# Design review: a nanobody against a Caballeronia sensor kinase

The target is a two-component regulator histidine sensor kinase from Caballeronia.

Target sequence: MMFLFVEDDENVAAAFAELAASLGHRADIARTGGEALQMAGQTRYDTVFMDIGLPDMDGRKLCEYIRCAGASNDACIVAVTGNQDFDAATSVQFDGCLRKPVTASQLTGTIDRC

Starting nanobody, numbered sequentially along the chain: QVQLQESGGGLVQPGGSLRLSCAASGFTSNVFVESWVRQAPGEGREWVSYIVVEDGITYYDDSVKGRFTIARDNVKNTLYLLMDSLKSDDTAVYYCTTHERLPGSSRHRQVWGQGTQVTVSS

Folding the sequences together gives this model.
């Protein structure tokens, strides 16, 4: 499967990509919401994992924009968060939610539910 | 509901220019994304460009970056695609499409125009 990780912390993003690769998947990394829009517009991703607190935009807005236009408009979109900041209105917008740090079993379970 | 009508397609030589127009009518206050999508014969639909109405954020496919410009005229309620340096690979039917928010729902309604043919003869 083809994944997009939207995460501004390089080390966290690299850890997600390594985890996806260990499970036999391919992953690209975007460090900003703007990068994510461009990449998701160009490439059809099966799943987008995104931090809500991106440096340049609200992840909830990013989710809405990806769903409306571009190559990834039918992607499964999963919020990745510090857990305590995630509210019920945000969970309705996303297809799933993961708290950091993400484990292999959480990633696998999310992919199966998508 | 929004209704969309494209115009401005035609036959051009490689390196030529065209301006596509998409006139929107009806109730447009819930529209938040406006897009150009193209489809060549025997191929799938390809997102060319879009604009987020409220933020002005734009997207361009890598194959058209630097050659195409999306713009809108809020007074005329019209979306444009300015196409420069056209290539044979740009030959397709070009569709305007919009997304609008549905009241009381997280879902969107997508509306399509009828399409306008662009042909770049090589």
């Amino acid at each position: 499967m083809m994944f997009l990780f939207v995460e501004d912390d390089e080390n966290v993003a690299a850890a997600f990509a390594e985890l996806a690769a260990s499970l036999g998947h391919r992953a690209d990394i975007a460090r900003t919401g703007g990068e994510a829009l461009q990449m998701a517009g160009q490439t059809r991703y099966d799943t987008v994992f995104m931090d809500i607190g991106l440096p340049d935009m609200d992840g909830r807005k990013l989710c809405e924009y990806i769903r409306c236009a571009g190559a990834s408009n039918d992607a499964c979109i999963v919020a990745v968060t510090g857990n305590q900041d995630f509210d019920a209105a945000t969970s309705v917008q996303f297809d799933g939610c993961l708290r950091k740090p993400v484990t292999a079993s959480q990633l696998t379970g999310t992919i199966d539910r998508c | 509901q929004v209704q969309l009508q494209e115009s401005g397609g035609g036959l051009v030589q490689p390196g030529g220019s065209l301006r596509l127009s998409c006139a929107a009518s009806g109730f447009t206050s819930n529209v938040f994304v406006e897009s150009w999508v193209r489809q060549a014969p025997g191929e799938g639909r390809e997102w060319v460009s879009y604009i987020v109405v409220e933020d002005g954020i734009t997207y361009y496919d890598d194959s058209v970056k630097g050659r195409f410009t999306i713009a809108r005229d809020n007074v005329k309620n019209t979306l444009y695609l300015l196409m420069d340096s056209l290539k044979s690979d740009d030959t397709a039917v070009y569709y305007c499409t919009t997304h609008e928010r549905l009241p009381g729902s997280s879902r969107h309604r997508q509306v399509w125009g009828q399409g306008t043919q662009v042909t770049v003869s090589s």

All structures and binding outcomes here are computed predictions, not experimental measurements.

## Y59D

Of the starting design and its Y59D mutant, the better predicted binder is the starting design, by far, and it remains the incumbent. The binder's Y59, in CDR2, rests against Q38 and G41 on a target helix and hydrogen-bonds to the backbone of G41 and Q42. With aspartate, no reliable binding mode emerges. A short, charged side chain probably cannot cover the same surface and is costly to shield from water.

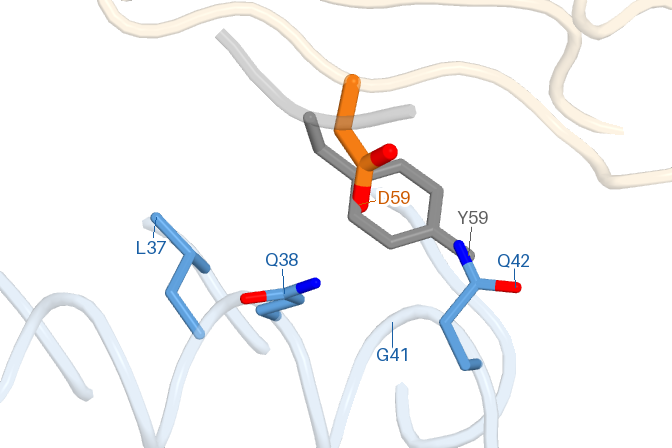
Y59D beside target L37, Q38, G41 and Q42, with the old side chain gray, the new one orange and target residues blue. Each close-up shows one of several predicted models, with close polar atoms joined by dashes; only those that persist from model to model count as bonds in the text.

## Y50V

With Y50V, the binder is predicted to hold the target less firmly. Its Y50, also in CDR2, lies against A69 in a target loop, whereas the mutant cannot be placed with confidence. Valine is hydrophobic but may be too short to fill the ring's space.

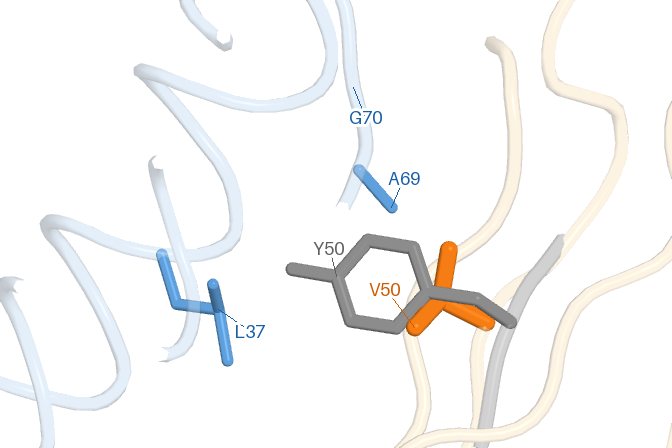
Y50V with target L37, A69 and G70.

## E54Y

In the binder's CDR2, E54Y decreases predicted affinity. E54 sits close to the target's E64, so removing its negative charge might seem helpful, yet the mutant's placement is uncertain. The incumbent's contacts do not explain the loss.

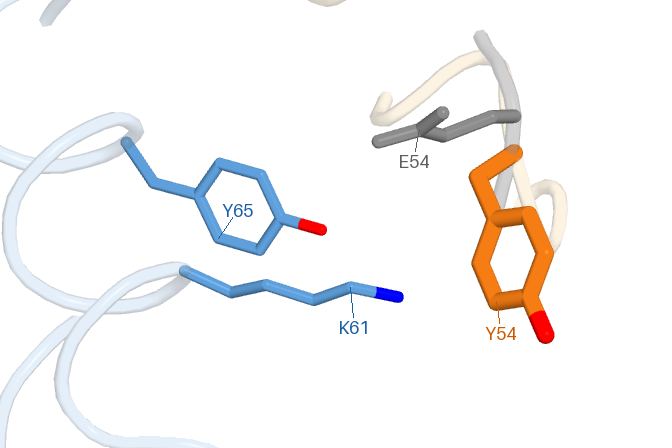
E54Y overlaid on the incumbent's pose, with target K61 and Y65.

## Y50S

The Y50S mutation badly hurts predicted binding. The binder gives up the ring that meets target A69, and no dependable complex results. Serine fares worse than valine, which suggests that both bulk and nonpolar surface matter here.

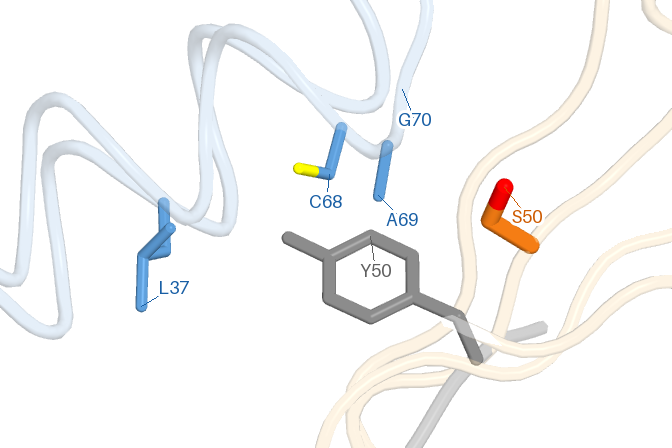
Y50S with target L37, C68, A69 and G70.

## Y59N

Y59N is a probable impairment to modelled binding. Asparagine can form hydrogen bonds, as the binder's tyrosine does with target G41 and Q42, but this mutant finds no convincing pose. A neutral polar group seems a poor substitute for the ring.

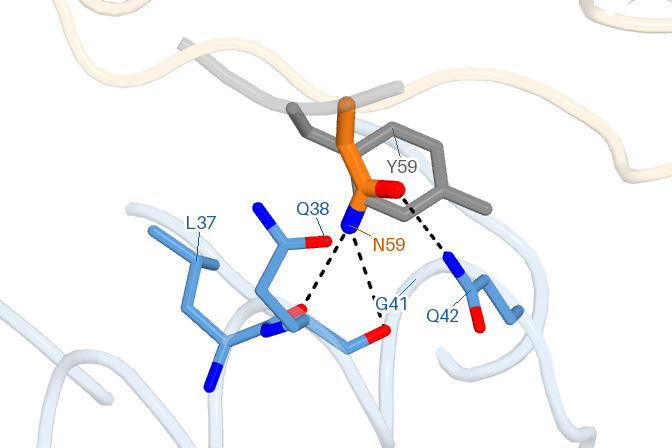
Y59N with target L37, Q38, G41 and Q42.

## F32R, Y59T, H99V and H108N

With F32R, Y59T, H99V and H108N together, the binder is expected to bind far less tightly. In the incumbent, F32 of CDR1 and H108 of CDR3 both press against target E64 and C68, and H108 hydrogen-bonds to E64. The binder's H99, also in CDR3, touches C68 and bonds to its backbone.

The mutant replaces all these rings, along with its Y59, and has no trustworthy pose. Lost packing on both target helices is a plausible cause, but no single mutation can be blamed.

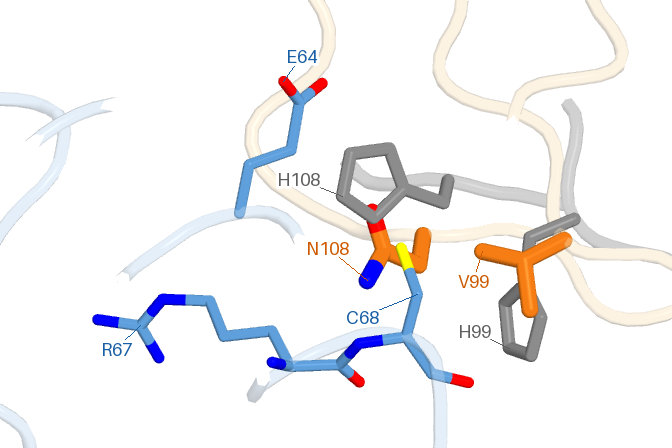
H108N and H99V overlaid on the incumbent's pose, with target E64, R67 and C68.

## F32V

Between the incumbent and the F32V mutant, the mutant is much the better predicted binder, and it becomes the incumbent. Valine keeps phenylalanine's contacts with target E64 and C68 and adds Y65 on the same helix. The binder's E54 also gains a salt bridge to target K61. The smaller, branched side chain may let CDR1 and neighboring CDR2 settle more closely against this helix.

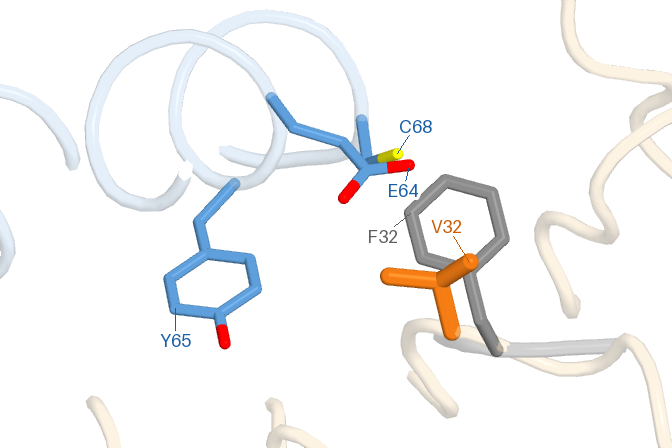
F32V with target E64, Y65 and C68.

## V33A

With V33A, the modelled binder holds the target about as firmly, and the mutation is not kept. Either side chain at this CDR1 position touches target C68. Elsewhere, the binder's D62 exchanges a backbone hydrogen bond to target Q42 for a side-chain one, and its R101 gains packing against target E64. Valine's extra methyl groups seem to contribute little.

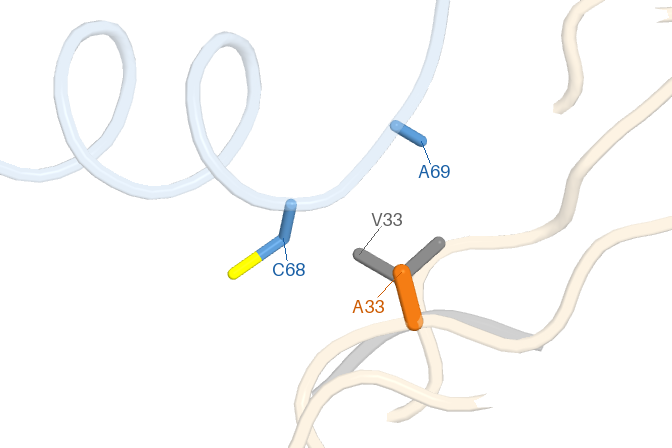
V33A with target C68 and A69.

## Y59G

Y59G sharply decreases the binder's computed affinity. In the incumbent, Y59 covers target Q38, G41 and Q42 and bonds to the backbone of the latter two. Glycine leaves no well-defined complex, presumably because it offers no side chain to this helix and may also loosen the binder's backbone.

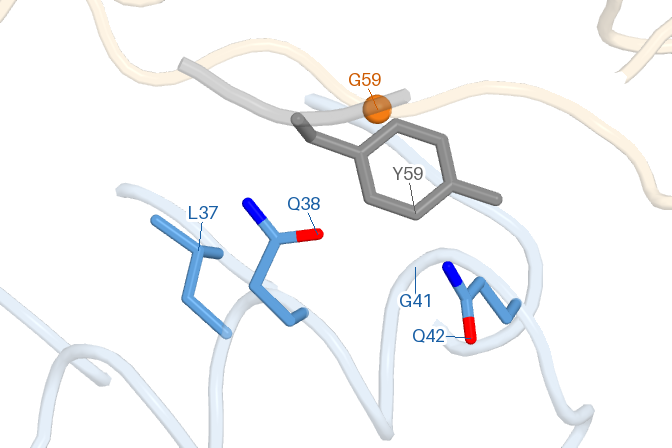
Y59G with target L37, Q38, G41 and Q42.

## Y50S on the V32 background

Y50S severely hurts predicted binding on this background too. The binder's Y50 now touches target L37 as well as A69, while the serine mutant cannot be positioned reliably. A small polar group is unlikely to span those nonpolar side chains.

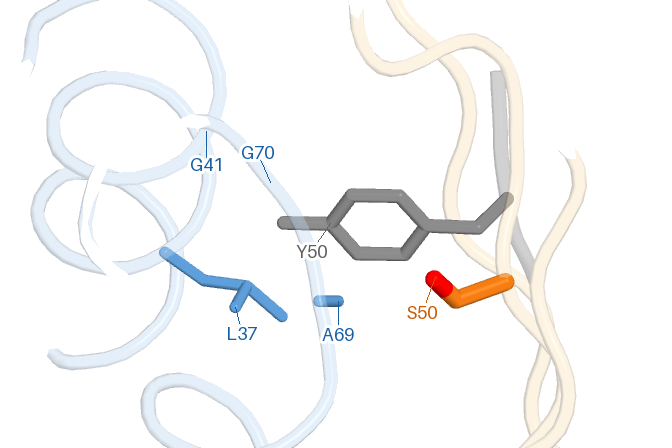
Y50S with target L37, G41, A69 and G70.

## Y59L

For Y59L, the prediction is a large impairment. Leucine meets target L37 and Q38, giving up tyrosine's packing and hydrogen bonds at G41 and Q42. In the binder's framework, W47 loses its contact with target A69 and its bond to the G70 backbone, and D62 loses its backbone bond to target Q42. Hydrophobicity alone seems insufficient, and the flat ring may help seat the nearby framework.

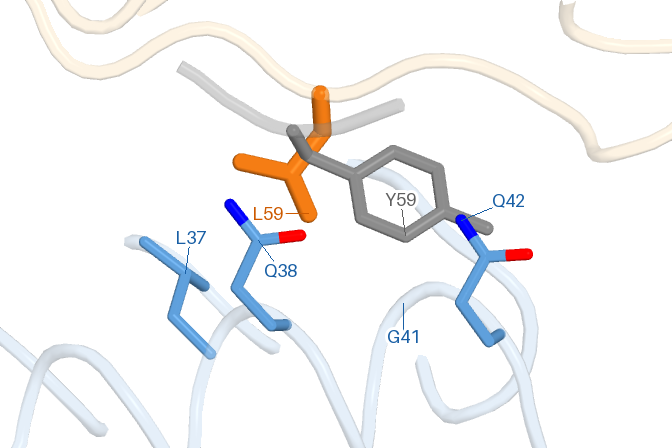
Y59L with target L37, Q38, G41 and Q42.

## V32I

With V32I, the binder is predicted to bind more tightly, and this mutant takes over as incumbent. Isoleucine touches the same target residues as valine: E64, Y65 and C68. No new partner accounts for the gain, but the extra carbon may fill the space more snugly without phenylalanine's broad, rigid ring.

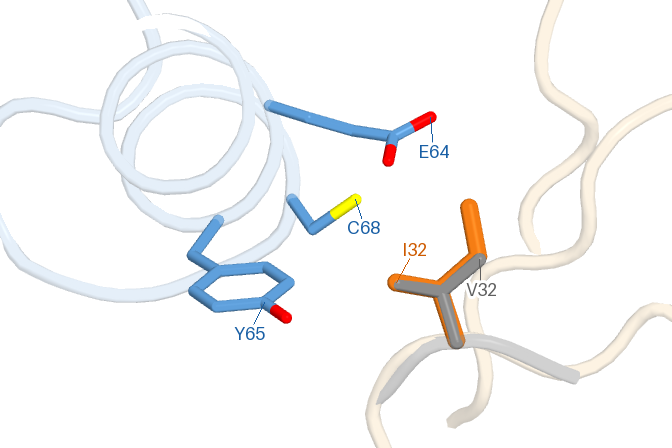
V32I with target E64, Y65 and C68.

## Y59F

Of the incumbent and the Y59F mutant, neither is clearly the better predicted binder, so tyrosine stays. Phenylalanine still covers target Q38, G41 and Q42 but loses the hydrogen bonds to the target backbone. Since only the hydroxyl is removed, the comparison suggests that the ring supplies most of this position's value.

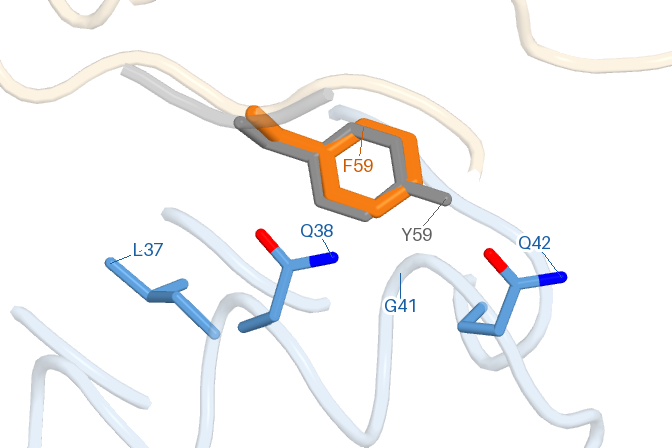
Y59F with target L37, Q38, G41 and Q42.

## Y50S on the I32 background

Carrying Y50S, this binder is expected to hold the target far less firmly. Its Y50 rests on target A69, and serine again leaves the binding mode unresolved. The gains at binder position 32 apparently cannot make up for losing this ring.

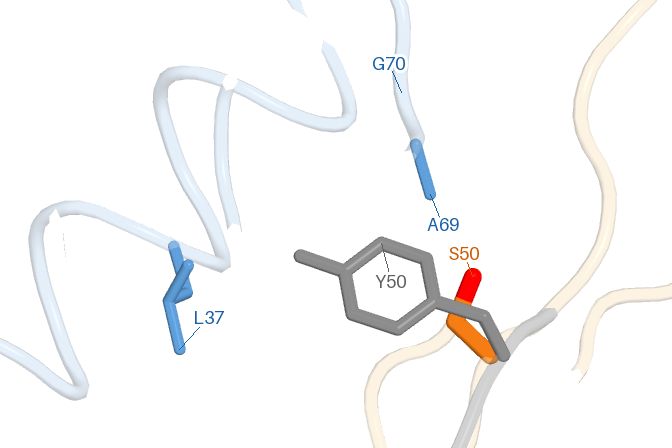
Y50S overlaid on the incumbent's pose, with target L37, A69 and G70.

## Y59N on the I32 background

Here Y59N greatly decreases predicted affinity. Where tyrosine spans target Q38, G41 and Q42, asparagine lies against Q38 alone and bonds to the backbone of L37 and Q38.

Nearby binder residues change partners as well. W47 gains contact with target G41 but loses its bond to G70, Y50 gains packing and a backbone bond at target L37, and D61 and D62 lose bonds to target Q42. The new contacts seem to reflect a shifted, poorer fit.

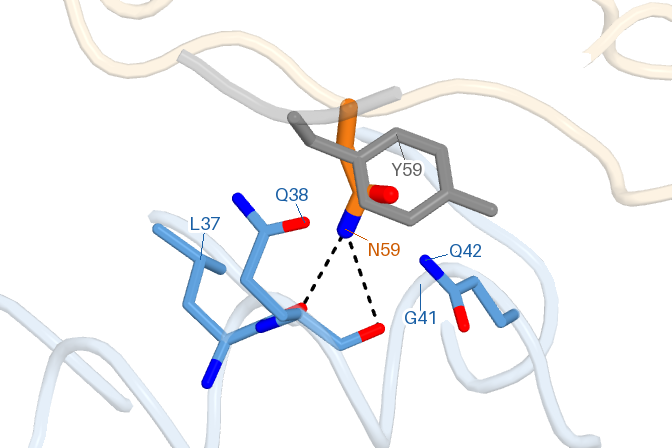
Y59N with target L37, Q38, G41 and Q42.

## V33M, E34M, I57L and S106M

The combination of V33M, E34M, I57L and S106M helps predicted binding, and all four are carried forward. In CDR1, M33 keeps valine's contact with target C68 and extends to Y65, while binder position 34 has no persistent target contact before or after. In CDR2, L57 adds target G34 to the L37 contact that isoleucine makes. In CDR3, M106 reaches target V92 and Q93, where serine has no lasting partner.

The binder's Y50 also picks up target L37 and G70. Hydrogen bonds disappear from binder D55 to target Y65, binder Y59 to the target Q42 backbone, and binder H108 to target E64. Broader packing plausibly outweighs these losses, though the credit cannot be divided among the mutations.

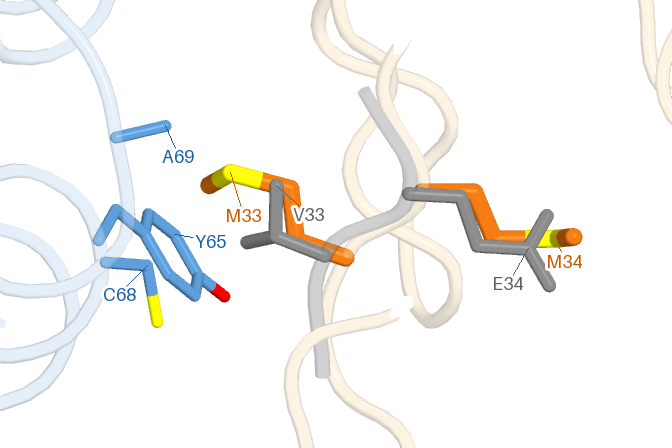
V33M and E34M with target Y65, C68 and A69.

## Y59L on the M33, M34, L57 and M106 background

Y59L is again a probable large impairment to modelled binding, and the incumbent stands. Leucine touches target L37 and Q38, forfeiting tyrosine's packing and bonds at G41 and Q42. The binder's W47 loses its bond to target G70, and its Y50 loses target L37 and G70. Hydrogen bonds gained from the binder's Y60 backbone to target Q42, and from its H108 to target E64, apparently do not compensate.

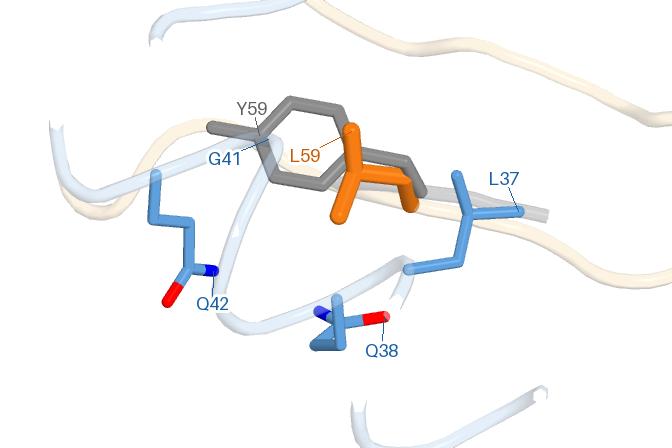
Y59L with target L37, Q38, G41 and Q42.

## F32I, V33M, E34M, I57L and S106M together

The best design overall carries these five mutations. It is predicted to bind far better than the start, and its interface is modelled with confidence.

Final sequence: QVQLQESGGGLVQPGGSLRLSCAASGFTSNVIMMSWVRQAPGEGREWVSYIVVEDGLTYYDDSVKGRFTIARDNVKNTLYLLMDSLKSDDTAVYYCTTHERLPGSMRHRQVWGQGTQVTVSS

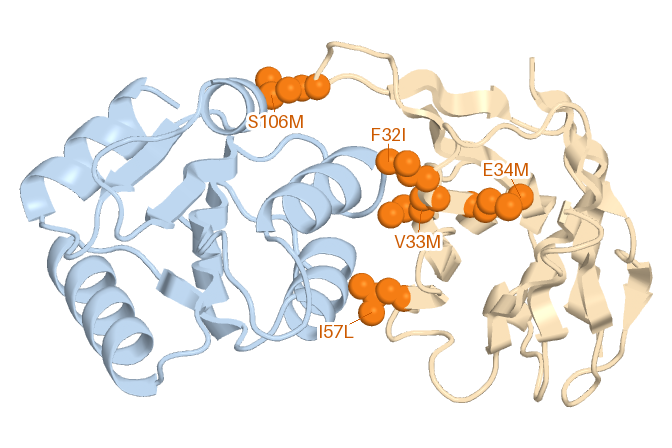
The whole final complex, with the target pale blue, the binder pale orange and side chains that differ from the start as orange spheres.

## What this target wants from a binder

The predictions favor aromatic rings at binder positions 50 and 59. Position 59 accepts tyrosine or phenylalanine against target Q38, G41 and Q42, so the ring appears to matter more than its hydrogen bonds. Position 50 does best with tyrosine, lying between target L37 and the loop at A69 and G70.

Against the target helix bearing E64, Y65 and C68, binder position 32 favors a medium-sized, branched hydrophobic residue: isoleucine ranks above valine, and valine well above phenylalanine. Position 33 tolerates alanine, while M33, M34, L57 and M106 are supported only as a set.

Around these positions, the binder's W47 meets the target loop, its Y60 and D62 bond to target Q38 and Q42, and its H99 and H108 touch target C68. Binder R101 and E54 pair with target E64 and K61, respectively. Of these binder residues, only E54 is mutated alone, so the importance of the rest is inferred from their contacts.

The predictions argue against aspartate, asparagine, glycine or leucine at binder position 59, valine or serine at 50, tyrosine at 54, and the combination of F32R, Y59T, H99V and H108N. Overall, they favor keeping both CDR2 rings and building close-fitting nonpolar contacts around them.